Interviewer: The target is a HigA family addiction module antidote protein from Dyella.

Target sequence: MIKNPVHPGLILQEDVLAPLELTVTTAAERLGVSRVALSRVLNGRAGISSELAIRLEKAGAGKAETWVKLQADYDLAIARKTSIRNVHPLAA

Starting binder: MSKEEKRKARIRKKIKLKILKKKLKEFKKLAKKYADTEFGEDILETYNLMKETLKEAKKSDDPKEVTRYYFTFLVLRRHMIVSLKNSLQ

The predicted pose of the binder on its target:
Amino acid sequence: MIKNPVHPGLILQEDVLAPLELTVTTAAERLGVSRVALSRVLNGRAGISSELAIRLEKAGAGKAETWVKLQADYDLAIARKTSIRNVHPLAA
Amino acid sequence: MSKEEKRKARIRKKIKLKILKKKLKEFKKLAKKYADTEFGEDILETYNLMKETLKEAKKSDDPKEVTRYYFTFLVLRRHMIVSLKNSLQ
Repeated sequence: MIKNPVHPGLILQEDVLAPLELTVTTAAERLGVSRVALSRVLNGRAGISSELAIRLEKAGAGKAETWVKLQADYDLAIARKTSIRNVHPLAA
Repeated sequence: MSKEEKRKARIRKKIKLKILKKKLKEFKKLAKKYADTEFGEDILETYNLMKETLKEAKKSDDPKEVTRYYFTFLVLRRHMIVSLKNSLQ
């Protein structure tokens, strides 16, 4: 099980923006989001929302389901590193 | 689309598919290398998603859809490679 998945923002930068030679400003304009919002995602300070995943899909940058999956995998890995206590089986 | 645009789109599709096929073969080697590790299930799942994505890209005659599958494949691939490297350190 992958325990330290990469933040999807790095993948967006390296597989989408960089190969297309897009600046953060130009990419934000084409995706219809603010530059600040996109920058936070690319720097790993915010997750890829379902809305952003759909915008990426409409812009031709992969399927929304793929981006949502990558973000969910990251979020789950982070959550697994926290101490979660007081949980008992649902089946008696 | 004009006839010329359709011809260019088919050429671009062939180039993209050639890239994806090569990267799929390389990734299969990675999946075999780590098959019996704690990472094996996740890597195999990614390999199967990449394989299905390539299959869908081959079927499509819509240049926008082909591009979407192309990026889907590359995104799945890099995410697993980098995440695996992070987890091995």

Designer: All structures and binding effects here are computed rather than measured, and could be mistaken.

Interviewer: Could M80W strengthen the binder's predicted hold on the target?

Designer: No, it likely reduces binding sharply. Tryptophan rests against the target's I2, as methionine does, but binder L84 loses I2 and binder R78 loses the target's E14. Despite new contacts elsewhere, the bulky ring may unsettle the third helix. The starting design remains our reference.

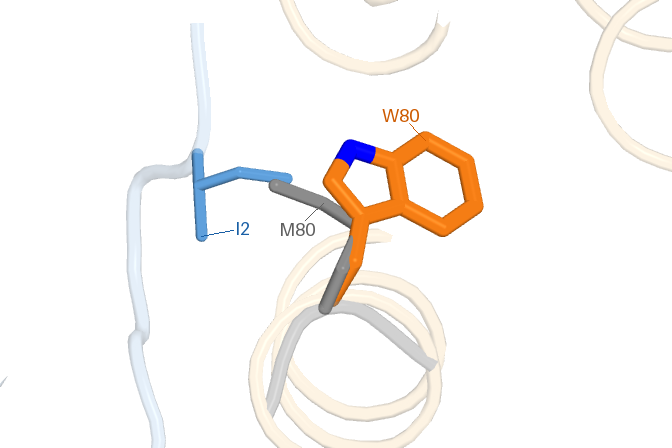
M80W beside the target's I2, with the old side chain gray, the new one orange and target residues blue. Dashes in these pictures mark polar contacts in a single prediction; some don't hold up in repeat predictions, and the text doesn't count them.

Interviewer: Does E45Q favour binding or disfavour it?

Designer: Neither, the prediction suggests. The glutamate only grazes the target's K69, and glutamine finds no lasting partner, so this charge seems to contribute little. The reference stays.

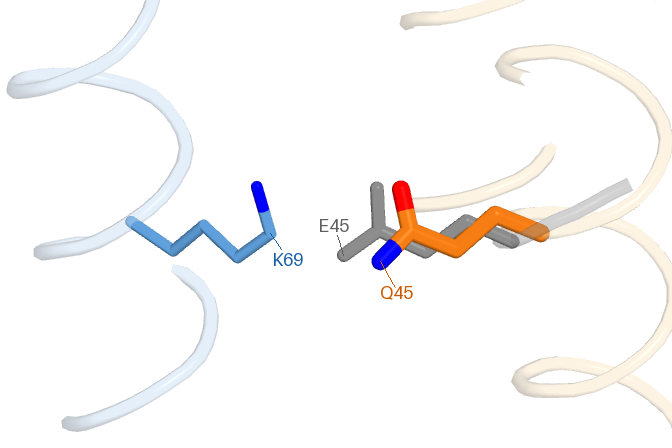
E45Q near the target's K69.

Interviewer: Is the binder expected to bind better with F39Y?

Designer: Yes, it's predicted to. Tyrosine keeps phenylalanine's contacts with the target's M1 and I2 and reaches K3 too, while binder D42 settles against M1. A ring with a polar tip plausibly suits this mix of greasy and charged residues. This becomes the reference.

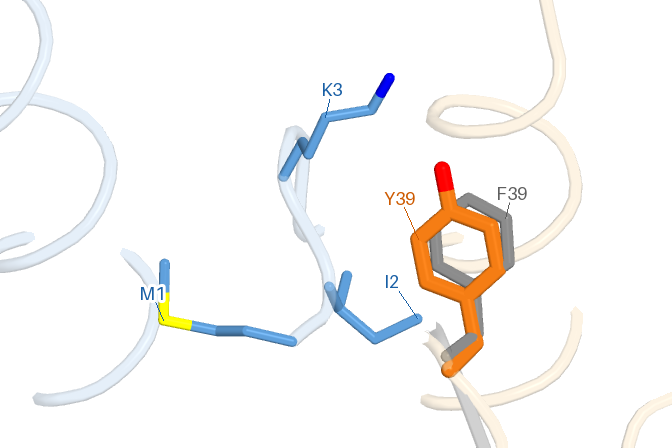
F39Y with the target's M1, I2 and K3.

Interviewer: Is the L84H variant predicted to bind weaker than the reference, or stronger?

Designer: Probably neither. Leucine lies against the target's I2, whereas histidine just brushes it, so that contact appears dispensable. We keep leucine.

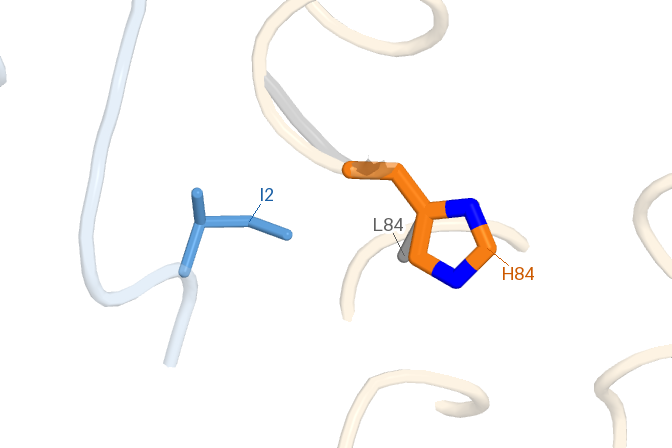
L84H beside the target's I2.

Interviewer: Does R78P make the binder stickier?

Designer: No, far less sticky in the prediction. Arginine lies along the target's I11 and E14 and forms a salt bridge with D15. With proline, the binder can't be placed reliably. Proline removes the charge and tends to break helices, and either could be responsible.

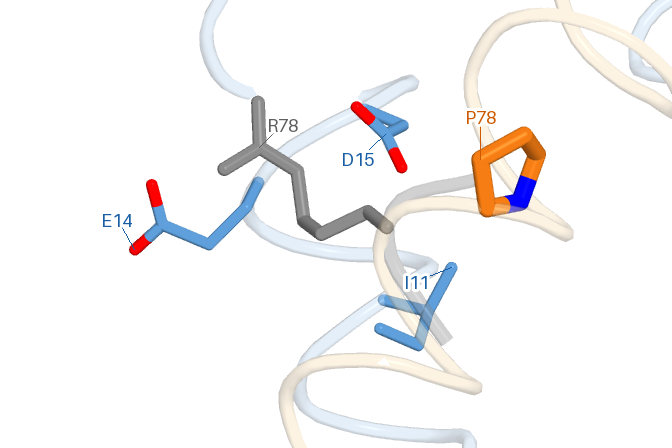
R78P, laid onto the earlier design's pose, with the target's I11, E14 and D15.

Interviewer: Is binding lost with E38K and E45A together?

Designer: Yes, predicted binding declines. Binder 38 loses its backbone hydrogen bond with the target's M1, and the lysine brings positive charge near the target's K3. Alanine 45 makes no stable contact. Given how little E45Q matters, I suspect the lysine, though this step doesn't separate them. Neither is kept.

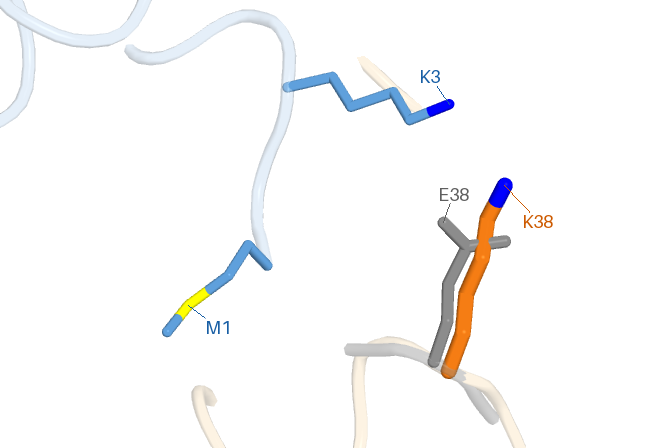
E38K near the target's M1 and K3.

Interviewer: Could E38D boost predicted binding?

Designer: No, binding likely stays level. Aspartate preserves the negative charge and the backbone hydrogen bond with the target's M1, so side-chain length seems unimportant in this loop. Glutamate stays.

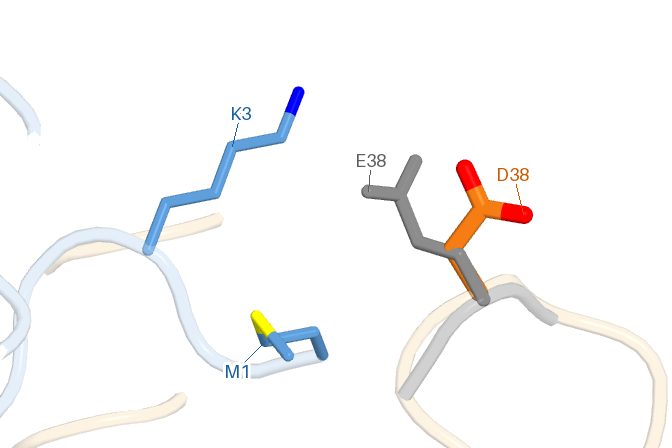
E38D near the target's M1 and K3.

Interviewer: Do Y39R and L49R together favour binding or disfavour it?

Designer: They're predicted to disfavour it strongly. Tyrosine's contacts with the target's M1, I2 and K3 vanish, as does leucine's faint touch on its K69, and neither arginine finds a partner. The binder shifts, and its E38 and D42 lose their hydrogen bonds to the target's first residues. Positive charges may be unwelcome near those lysines, but I can't divide the blame.

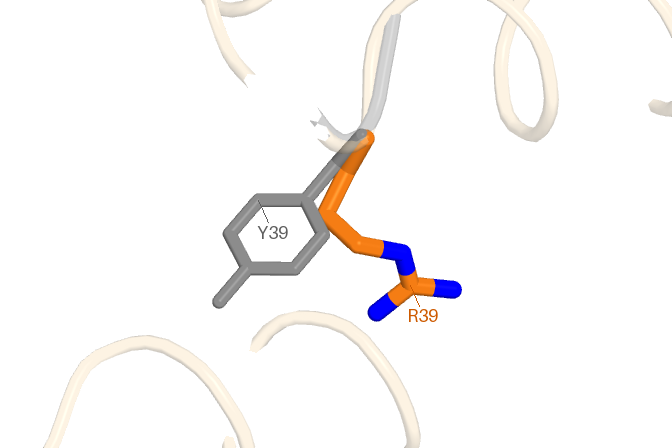
Y39R, with the old binder laid onto the new pose and no target residue close enough to draw.

Interviewer: Is the binder expected to bind better with V75E?

Designer: No, the prediction is much worse. Valine nestles among the target's I11, W67 and L70, and with glutamate no dependable arrangement emerges. Burying a charge in that hydrophobic patch would cost it its surrounding water, which probably explains the drop.

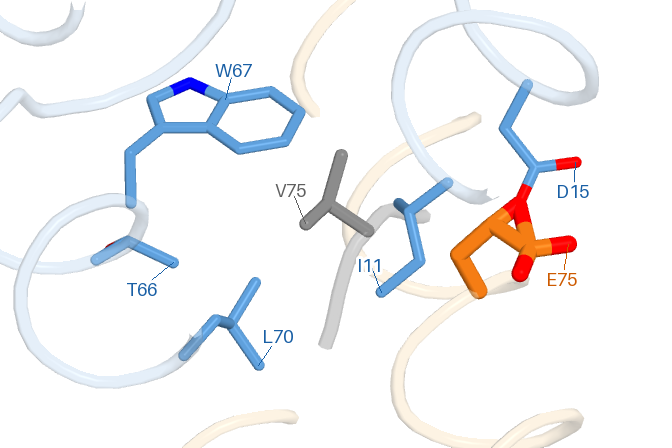
V75E among the target's I11, D15, T66, W67 and L70.

Interviewer: Would N86D be expected to bind weaker than the reference, or stronger?

Designer: Weaker, the prediction says. Asparagine sits against the target's N4, while aspartate hardly reaches it. The two are similar in shape, so the neutral amide, which can donate hydrogen bonds, may be what suits this spot.

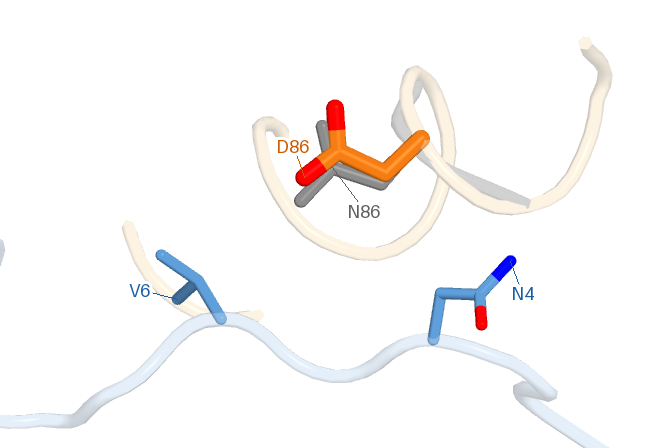
N86D with the target's N4 and V6.

Interviewer: Do R68Y and F71L together make the binder stickier?

Designer: No, it's expected to be far less sticky. Tyrosine 68 gives up arginine's hydrogen bond to the target's E57 backbone and lies on G62 and K63 instead. Phenylalanine 71 covers the target's V16, L20 and A61, but the smaller leucine only skims that area. Underfilling this hydrophobic patch is a plausible cause, though neither mutation is tested alone.

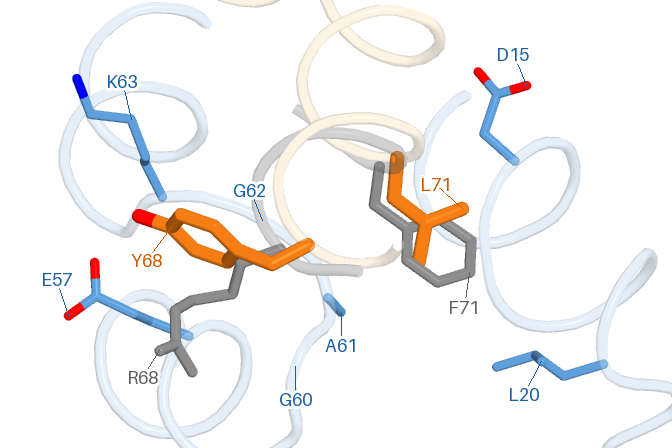
R68Y and F71L with the target's D15, L20, E57 and G60 to K63.

Interviewer: Is binding lost with T72Y?

Designer: Yes, predicted binding falls steeply, and the binder's position becomes uncertain. Threonine hydrogen-bonds to the target's K63 backbone and presses against T66. Tyrosine is probably too large for such close quarters, and its hydroxyl sits too far out to replace threonine's.

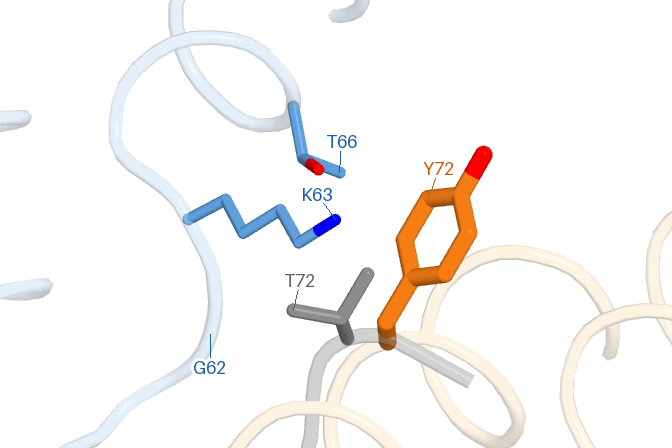
T72Y with the target's G62, K63 and T66.

Interviewer: Could E45N boost computed binding?

Designer: No, it likely stays level. Like glutamine, asparagine drops the marginal contact with the target's K69 at no apparent cost. The reference is unchanged.

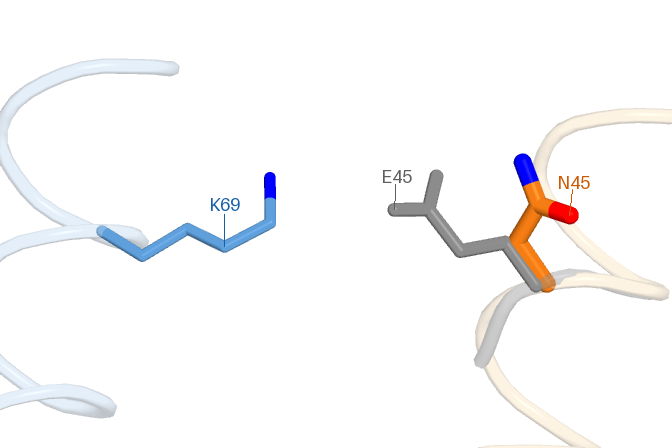
E45N near the target's K69.

Interviewer: Does L76M favour binding or disfavour it?

Designer: Neither, it seems from the prediction. Methionine touches the target's T66 more lightly than leucine, and binder T72 and L84 lose packing on the target's T66 and I2, respectively. These contacts apparently have some slack. Leucine stays.

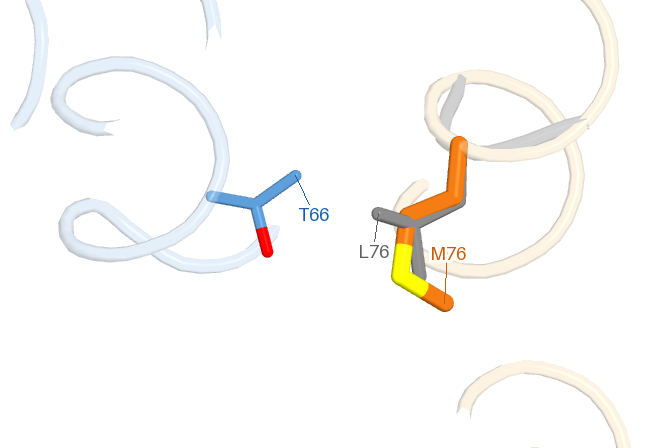
L76M beside the target's T66.

Interviewer: Is the binder predicted to bind better with H79F?

Designer: Yes, the modelled binding improves. Histidine contacts the target's V6, I11 and L70. Phenylalanine keeps those and adds P5 and D73, while binder L49 closes onto the target's K69. A larger, nonpolar ring probably fills this mostly hydrophobic hollow better. This is the new reference, carrying F39Y and H79F.

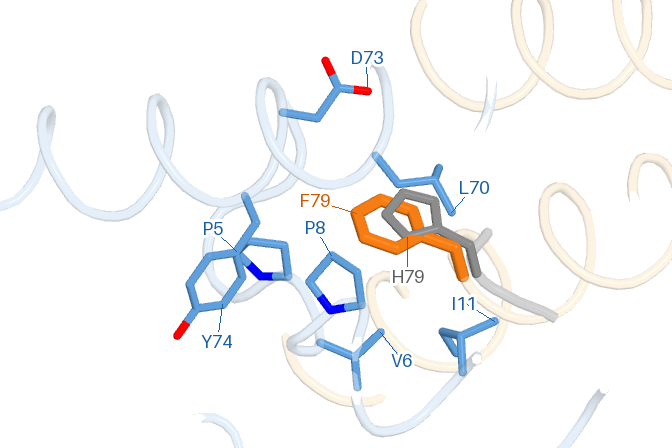
H79F among the target's P5, V6, P8, I11, L70, D73 and Y74.

Interviewer: Is the variant with M80Y and S87Q predicted to bind weaker than the reference, or stronger?

Designer: Much weaker, as modelled. Tyrosine 80 keeps the target's I2 and adds a hydrogen bond to D73. Glutamine 87 bonds to the target's backbone at M1 and K3, where serine uses K3 and N4. Meanwhile binder Y39 loses the target's I2, and R78 loses its E14. The echo of M80W suggests that a big ring at 80 is disruptive, but glutamine may contribute.

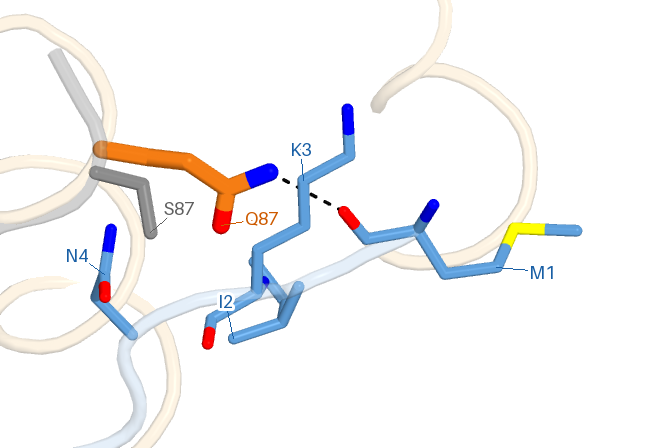
S87Q with the target's M1, I2, K3 and N4.

Interviewer: Do R68M and S87D together make the binder stickier?

Designer: Yes, stickier by prediction. Methionine 68 trades arginine's contact with the target's E57 for G62 and K63, keeping G60. Aspartate 87 retains serine's hydrogen bonds to the target's K3 and N4 backbone, adds one to N4 itself, and leans on I2 and K3. Binder N86 also gains a bond to the N4 backbone, though V75, R78 and F79 shed some packing. Both mutations make the binder less positive near target lysines, which may help, but neither can take sole credit. Both join the reference.

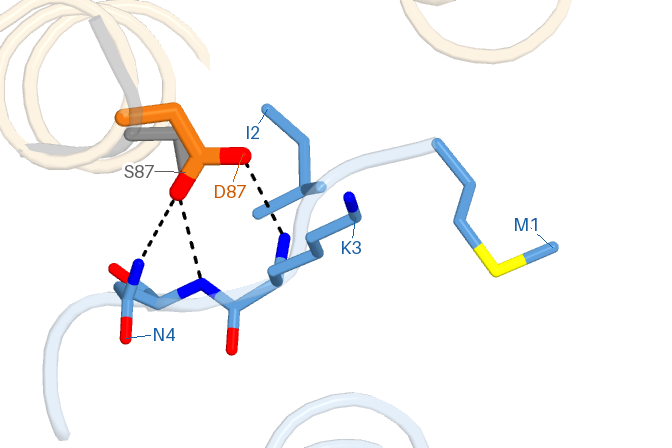
S87D with the target's M1, I2, K3 and N4.

Interviewer: Is binding lost with N86P?

Designer: Yes, it's predicted to decline sharply. Asparagine touches the target's N4 and hydrogen-bonds to its backbone, and proline does neither. Binder D87 also loses its contact with the target's I2 and its bond to K3. Proline may distort the helix end, compounding the loss of the amide.

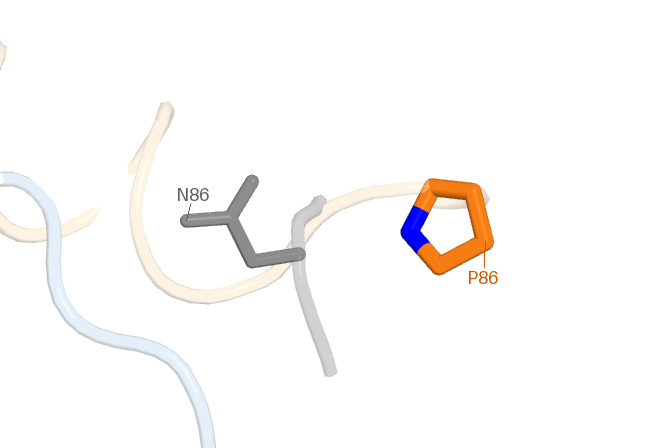
N86P, with the old binder laid onto the new pose and no target residue close enough to draw.

Interviewer: Which design comes out best overall?

Designer: The reference with F39Y, R68M, H79F and S87D. It's predicted to bind far better than the start, with a confidently modelled interface.

Final binder: MSKEEKRKARIRKKIKLKILKKKLKEFKKLAKKYADTEYGEDILETYNLMKETLKEAKKSDDPKEVTMYYFTFLVLRRFMIVSLKNDLQ

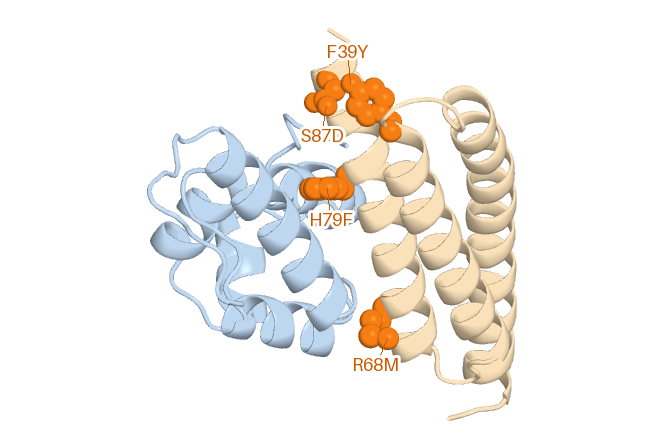
The final complex, with the target pale blue, the binder pale orange and the side chains that differ from the start as orange spheres.

Interviewer: What does this target want from a binder?

Designer: The predictions favour a hydrophobic core on the binder's third helix: valine at 75 against the target's I11 and W67, phenylalanine at 79 against P5, V6 and L70, and probably phenylalanine at 71 over V16, L20 and A61. Alongside, they favour a small hydrogen-bonding threonine at 72 for the target's K63 backbone, and retain arginine at 78 for its D15.

The target's first residues are the other anchor. There the predictions favour tyrosine at binder 39, an acidic residue at 38 and asparagine at 86, with D42 bonding to the target's I2 backbone. Aspartate at 87 and methionine at 68 are supported as a pair. Binder positions 45, 76 and 84 tolerate the changes tried.

The predictions argue against charge at 75 or 86, big rings at 72 or 80, proline at 78 or 86 and, less certainly, added positive charge near the target's K3.